Binder design against a bacterial dehydratase

A histidine in a target loop, met by both an aspartate and an arginine from the binder, is the landmark of this site. The target is a putative bacterial pterin-4-alpha-carbinolamine dehydratase, and the binder is a 93-residue minibinder. All the complexes here are modeled, so every structure and binding outcome is a prediction rather than a measurement.

Target sequence: MTTELLSDEQIATALQDLPDWTRSGDEISRTVQAESFPAAIALVDRVAEAAERAGHHPDIDIRWRTVTFTLSTHSAGGLTGRDIDLARQIDELAR

Starting binder: GVSEEEARRRAREQLPEYFDFLRRFGFDVSVEDVEEYIDEDGYRVYRASIVAPDSDDPSRMRLYLVYATFDGDRLKELRVLNGKRPALTIHFF

Structure prediction before any mutation:
Amino acid sequence: MTTELLSDEQIATALQDLPDWTRSGDEISRTVQAESFPAAIALVDRVAEAAERAGHHPDIDIRWRTVTFTLSTHSAGGLTGRDIDLARQIDELAR
Amino acid sequence: GVSEEEARRRAREQLPEYFDFLRRFGFDVSVEDVEEYIDEDGYRVYRASIVAPDSDDPSRMRLYLVYATFDGDRLKELRVLNGKRPALTIHFF
């Protein structure tokens, strides 16, 4: 439950277990192509619920059945454990 | 086809459904508080502001700007911005 910024080494280590996520500066993102638009919306609904429980939310871009989730802890100015934890949850929901 | 007045009426009739959709993501938008204008590209836009919990700190409230952009009577795009950063964007076409 720490909101401390992760070092580059900590981020690289965490991303070894998150191969579908790509880092760009202070953000990580994953793009998911669902089977259909309703499936994309259903995924986003599940992610929204997980984000509410965590008190931490991704930026979400939906283009038809393609969804991009972007995570950063903007109040901390970069990536924290909260970003990594939510990324893992999104992976489980996208499975 | 459809007159400008009829297209505007149809667009405005759709707002409650799309705003109900935004509630699924935590953005509670009131139809009564929308502004209407035509943007630089000629699309009709309904703009609202809402106060909702911060994405990083739910104990803090933040101002979000909501944009529903129509091409005639068809919703083209729905955006929710936190400052200049898009928090949610849905592209219908």

That histidine is H74. The binder's first helix lies against the target helix bearing I41, V44 and D45, a binder loop reaches H56, H57 and H74, and the binder's last strand pairs with the target strand from D59 to R63. Each design mutates the running best, initially the starting binder. Mutated residues always belong to the binder, and the partners they touch belong to the target.

1. F21→L changes a helix residue that packs on I41, and H91→R changes a strand residue that hydrogen-bonds to D61, R63 and the I62 backbone. Predicted affinity falls. The model cannot place this binder reliably. An arginine beside the target's R63 may be repelled, but the two mutations cannot be separated here.

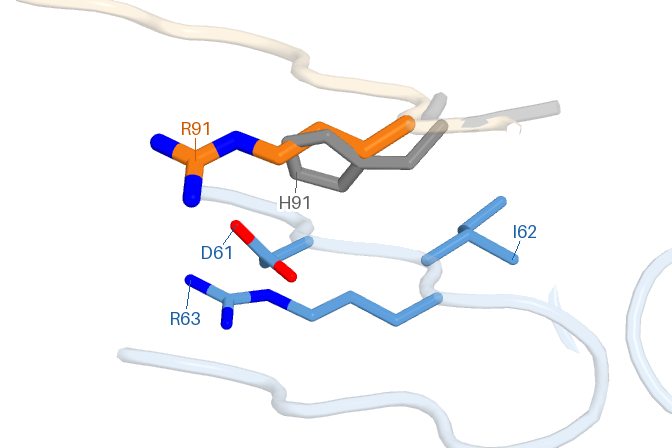
H91→R near target D61, I62 and R63, with the old side chain gray, the new one orange and target residues blue. Throughout, dashed lines are the polar contacts of just the one model drawn; some don't hold up in repeat predictions, and the text doesn't count them.

2. F25→L shrinks a helix residue resting on V44. D56→K replaces a loop aspartate that hydrogen-bonds to H56, R82 and the backbone of H74 and S75. Computed binding drops sharply, and no dependable pose emerges. Lysine cannot accept hydrogen bonds from backbone amides as aspartate can, which makes it a plausible culprit.

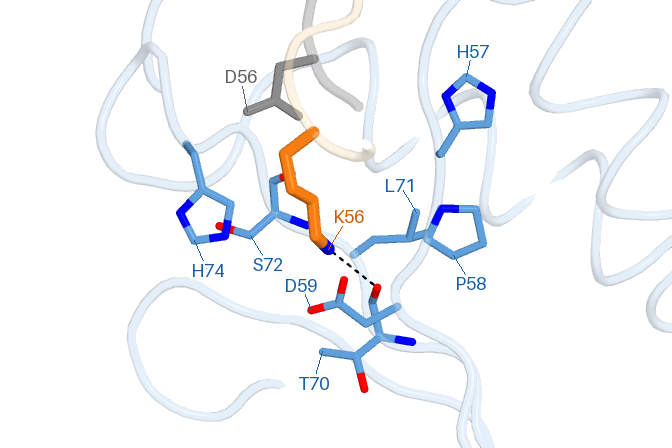
D56→K with target residues including H57, D59, S72 and H74.

3. S55→L alters a loop residue whose backbone bonds to H57. R85→T removes a strand arginine that forms a salt bridge with D59 and a hydrogen bond with H74, and H91→R returns beside R63. The design is predicted to bind much worse. Its placement is uncertain, and with three polar contact residues changed, none can be singled out.

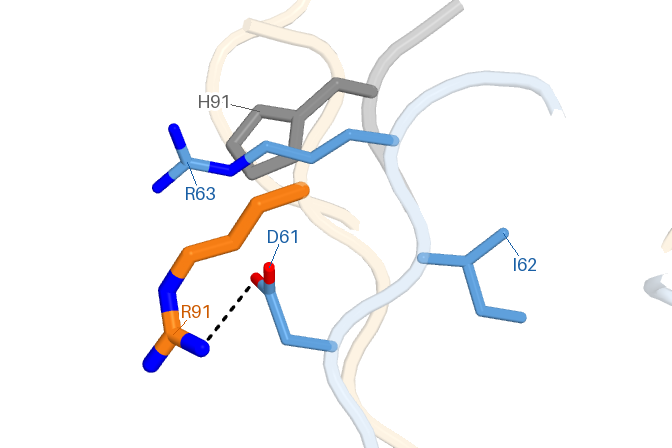
H91→R beside target D61, I62 and R63.

4. D56→M swaps the aspartate at the H74 loop for an uncharged chain, while T89→V removes a hydroxyl from a residue whose backbone pairs with I60 and I62. Together they are expected to reduce affinity. Again the pose is unresolved. Valine can keep backbone pairing, so suspicion falls more on the lost carboxylate.

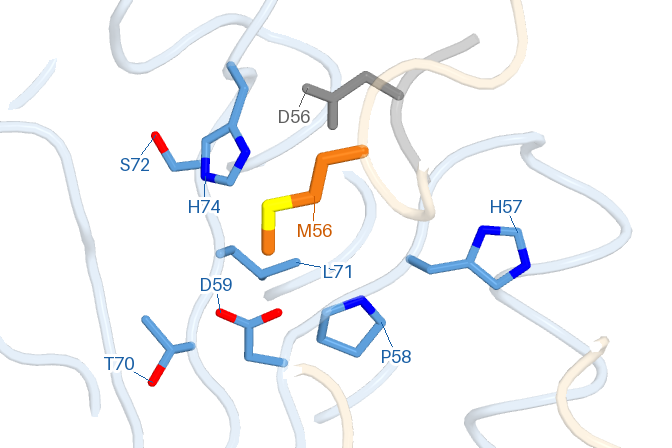
D56→M with target residues including H57, D59, S72 and H74.

5. A87→V changes a strand residue paired through its backbone with I60. E32→D and F92→P change loop residues with no lasting target contact. Predicted affinity rises, and this becomes the running best. V87 keeps its pairing, P92 grazes F37 and W64, I90 gains F37, and H91 adds a backbone bond to W64. D56 loses its bonds to H56 and R82, and H91 its bond to D61. Valine favors strands and proline restricts the backbone, so they may steady the longer pairing, though neither is tested alone.

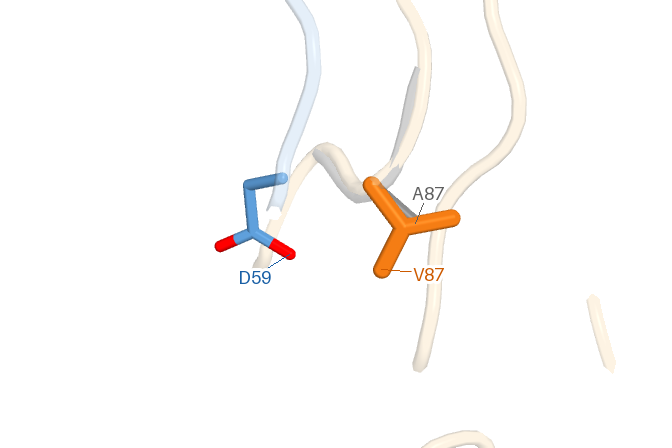
A87→V next to target D59.

6. S55→A trims the serine against H57, and R85→M removes the charge facing D59 and H74. Computed binding goes down. A55 still bonds to H57 through its backbone, but M85 only brushes H74. The lost salt bridge and hydrogen bond may outweigh gains elsewhere, including F25 reaching I60.

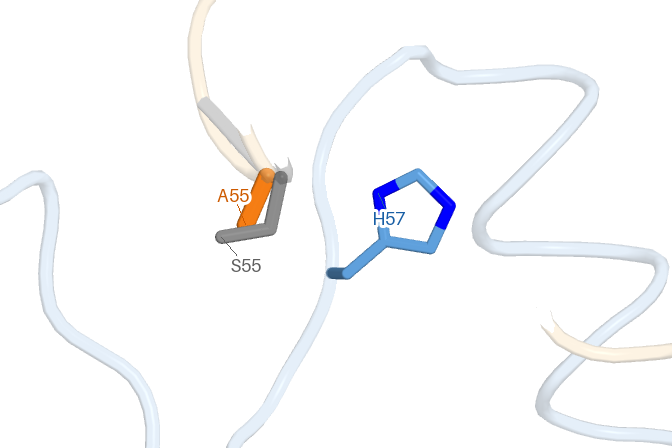
S55→A beside target H57.

7. F25→L shortens the side chain now covering V44 and A48, R85→E reverses the charge facing D59, and L88→V shortens the strand residue on I60. Predicted affinity is essentially unchanged, so the running best stays. L25 keeps V44, V88 scarcely reaches I60, E85 has no lasting partner, and F21 gains V44. The contacts do not explain this tolerance, which shows that the salt bridge is dispensable in at least one combination.

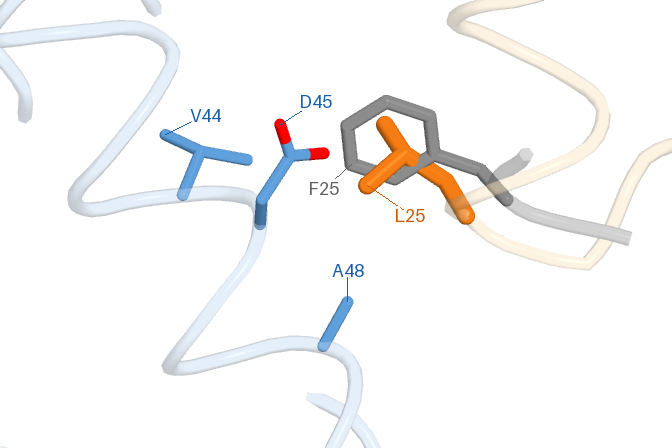
F25→L facing target V44, D45 and A48.

8. R85→F replaces the partner of D59 and H74, and P86→W enlarges its neighbor, which just grazes D59. The pair is expected to hurt badly. No reliable complex is obtained. Two bulky aromatics may fit poorly against this polar patch.

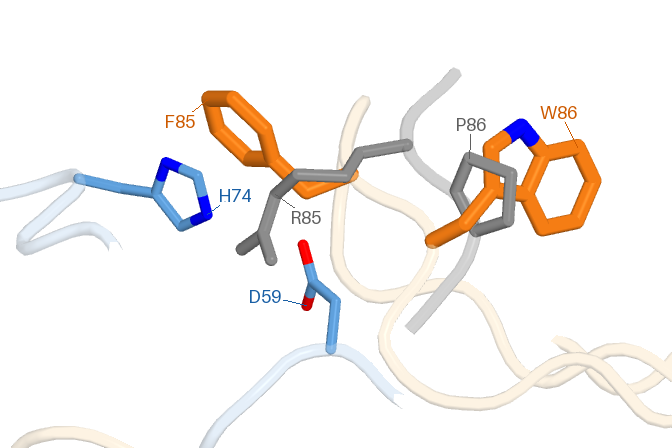
R85→F and P86→W near target D59 and H74.

9. N82→L changes a residue in the binder's fourth strand with no stable target contact, and P86→V replaces the proline grazing D59. The design is predicted to bind better and becomes the running best. Neither position gains a partner, while D56 recovers its bond to H56 and S55 stops packing on H57. Any benefit is probably indirect, perhaps through the binder's own sheet.

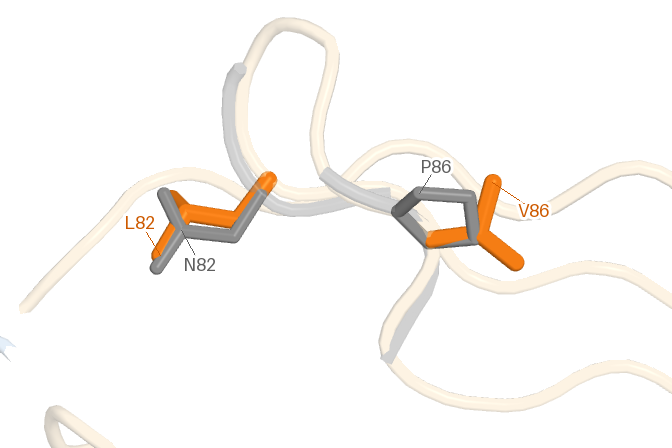
P86→V and N82→L, with no target residue close enough to draw.

10. R24→W replaces the helix arginine that forms a salt bridge with D45, and P92→G removes the proline now resting on F37. Predicted affinity falls. W24 packs on and hydrogen-bonds to D45 but offers no charge. G92 loses F37, as does I90, and H91 loses its backbone bond to W64, although F93 reaches F37. Both the missing charge and a looser strand end could contribute.

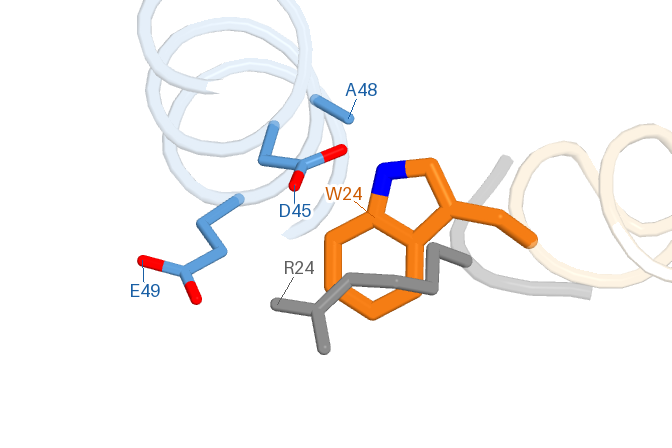
R24→W near target D45, A48 and E49.

11. F21→L revisits the helix residue on I41, and V86→P restores the proline beside D59. Computed binding goes up, giving a new running best. L21 still packs on I41, P86 grazes D59, and F25 trades A48 for D45. Leucine evidently suffices on this nonpolar patch. In hindsight, H91→R looks the likelier problem in design 1, and N82→L the likelier benefit in design 9.

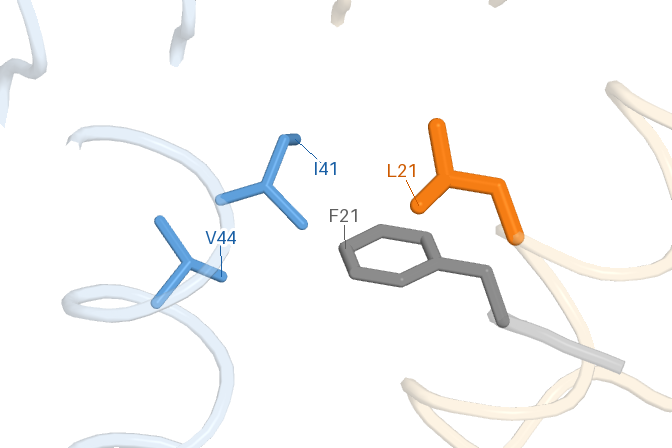
F21→L against target I41 and V44.

12. P16→A in the first helix, V34→A in a loop and I50→V in the second strand all alter residues without steady target contacts. The combination is expected to enhance affinity and is carried forward. The new residues also stay clear of the target, but Y18 now packs on F37, and F25 leaves D45 for A48 and I60. Removing a helical proline may let the helix settle onto these nonpolar residues, though the three mutations share the credit.

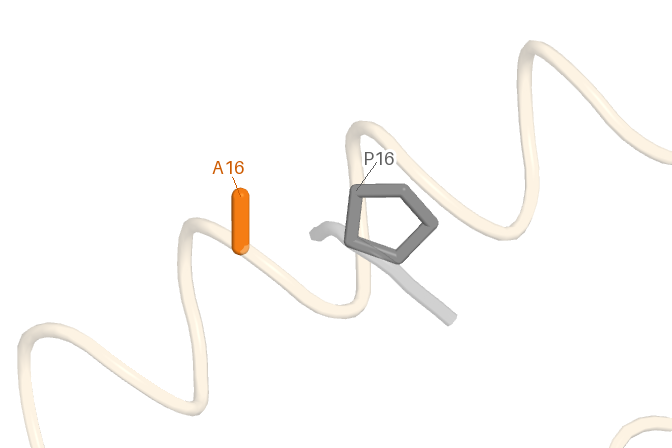
P16→A, with no target residue near enough to show.

13. Y18→H changes the ring on F37, D57→N neutralizes a loop residue that brushes G55, and P86→L replaces the proline by D59. This design is predicted to bind worse. N57 and L86 keep their faint contacts, while H18 loses F37. A smaller, more polar ring probably covers that phenylalanine less well.

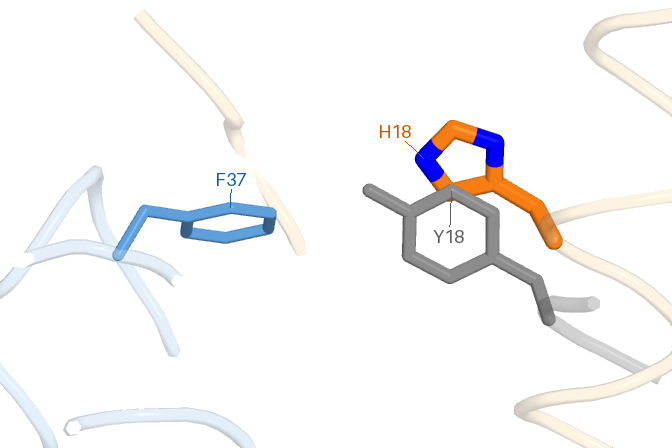
Y18→H near target F37.

14. Y18→W enlarges the ring on F37, F25→R puts a charge where phenylalanine covers V44, A48 and I60, and R85→Y replaces the partner of D59 and H74. Predicted affinity falls steeply. W18 retains F37, but Y85 has no stable contact, and R25 gives up the nonpolar patch for a salt bridge with D45. That bridge seems poor compensation, since leucine at 25 kept V44 and was tolerated in design 7.

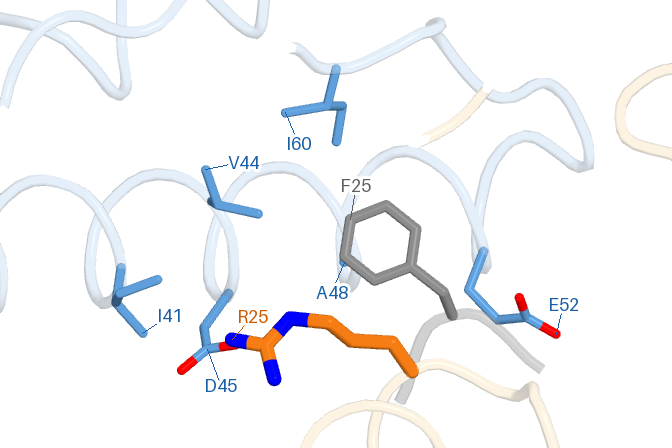
F25→R among target residues including V44, D45, A48 and I60.

15. D56→I replaces the aspartate bonded to H74, S75 and R82, and P86→N alters the light contact with D59. These mutations are expected to hurt. I56 packs on H56 and T73 but makes none of those hydrogen bonds, and S55 loses one to H57. N86 still only grazes D59. As with methionine, a nonpolar side chain probably leaves the target loop's polar groups unsatisfied.

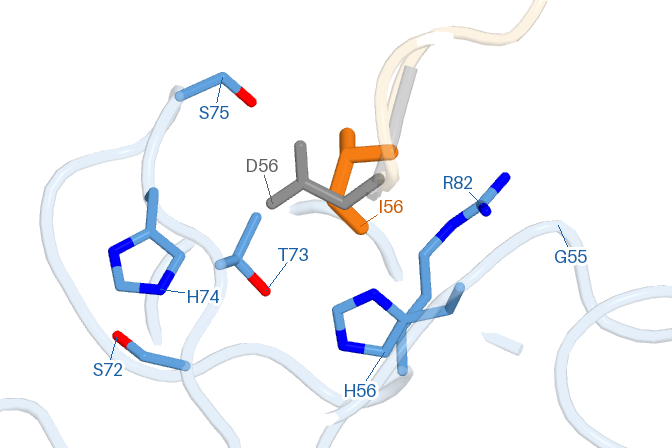
D56→I beside target H56, T73, H74, S75 and R82.

16. F27→L changes a loop residue just after the first helix that has no persistent target contact. Computed binding goes up, and the mutation joins the running best. L27 makes no steady contact either, while D56 gains packing on H74 and T89 loses it on D61. The effect belongs to this one mutation and may reflect repacking within the binder.

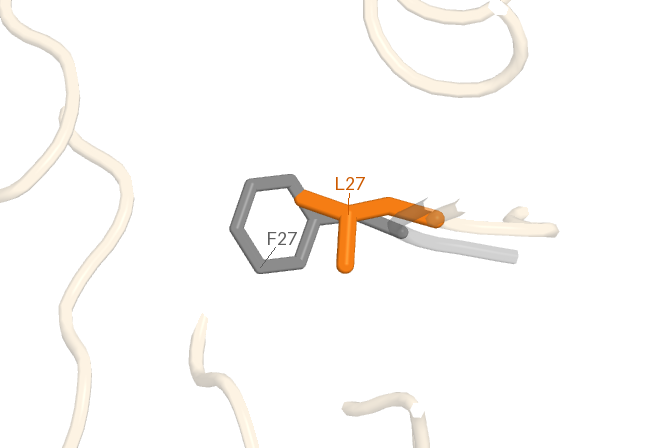
F27→L, with no target residue within drawing range.

17. D56→E lengthens the acid at the H74 loop, L88→Y enlarges the residue on I60, and F93→G strips the terminal residue that grazes W64. The result is expected to reduce affinity. Y88 and G93 keep those contacts, and E56 still bonds to H74 and S75. However, the R82 bond disappears, S55 loses its backbone pairing with H57, and R85 no longer packs on D59. The extra methylene may displace the binder loop, though the other mutations could matter too.

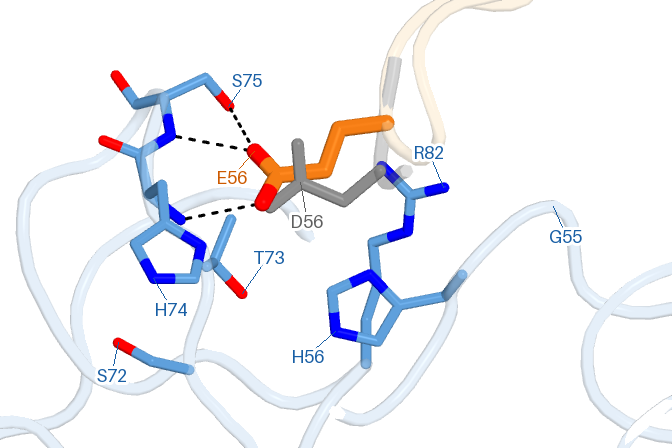
D56→E beside target H56, T73, H74, S75 and R82.

18. R85→S and L88→A shorten the side chains that meet D59 and H74, and I60, respectively. The design is predicted to bind far worse. S85 has no lasting partner, A88 hardly reaches I60, and D56 loses its packing on H74 and a bond to S75. Since design 7 tolerated glutamate and valine here, the cause may be the combined loss of bulk as much as the loss of charge.

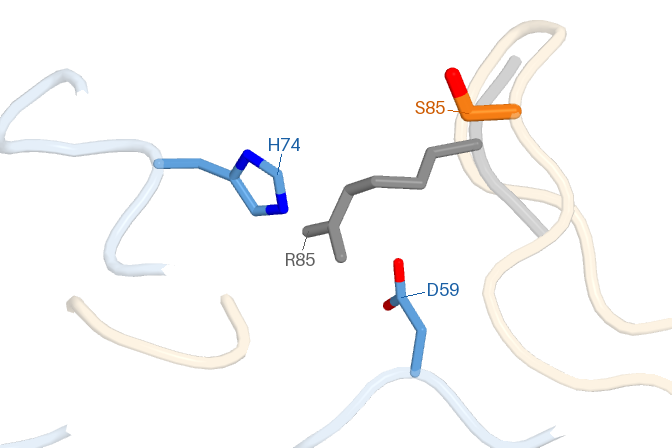
R85→S near target D59 and H74.

The overall best is design 16, which has a confidently modeled interface and is predicted to bind far better than the start. It carries P16→A, F21→L, F27→L, E32→D, V34→A, I50→V, N82→L, A87→V and F92→P.

Final binder: GVSEEEARRRAREQLAEYFDLLRRFGLDVSVDDAEEYIDEDGYRVYRASVVAPDSDDPSRMRLYLVYATFDGDRLKELRVLLGKRPVLTIHPF

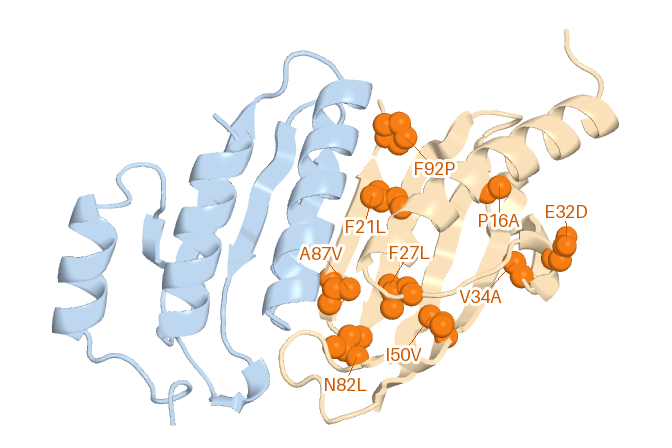
The final complex, with the target pale blue, the binder pale orange and side chains that differ from the start as orange spheres.

The predictions favor a binder whose strand, through V87, T89 and H91, pairs with the target backbone at I60, I62 and W64. Binder L88 and I90 supply nonpolar cover for I60 and I62, and P92 rests on F37. Along the binder helix, they favor a large aromatic at 18 for F37, leucine at 21 for I41, a hydrophobic residue at 25 for V44 and its neighbors, and arginine at 24 for D45.

At the target's histidine loops, the preferred arrangement is binder S55 bonding to H57 through its backbone and a short acid, D56, bonding to H74 and S75. Every design that replaces D56 is predicted to bind worse, although always with other mutations present. Arginine at 85 is the safest partner for D59 and H74, with glutamate tolerated once. The predictions argue against arginine at 25 or 91, aromatics at 85, and cutting back 85 and 88 together. Most retained mutations lie away from direct contacts, which suggests keeping the polar anchors while refining the scaffold that holds them.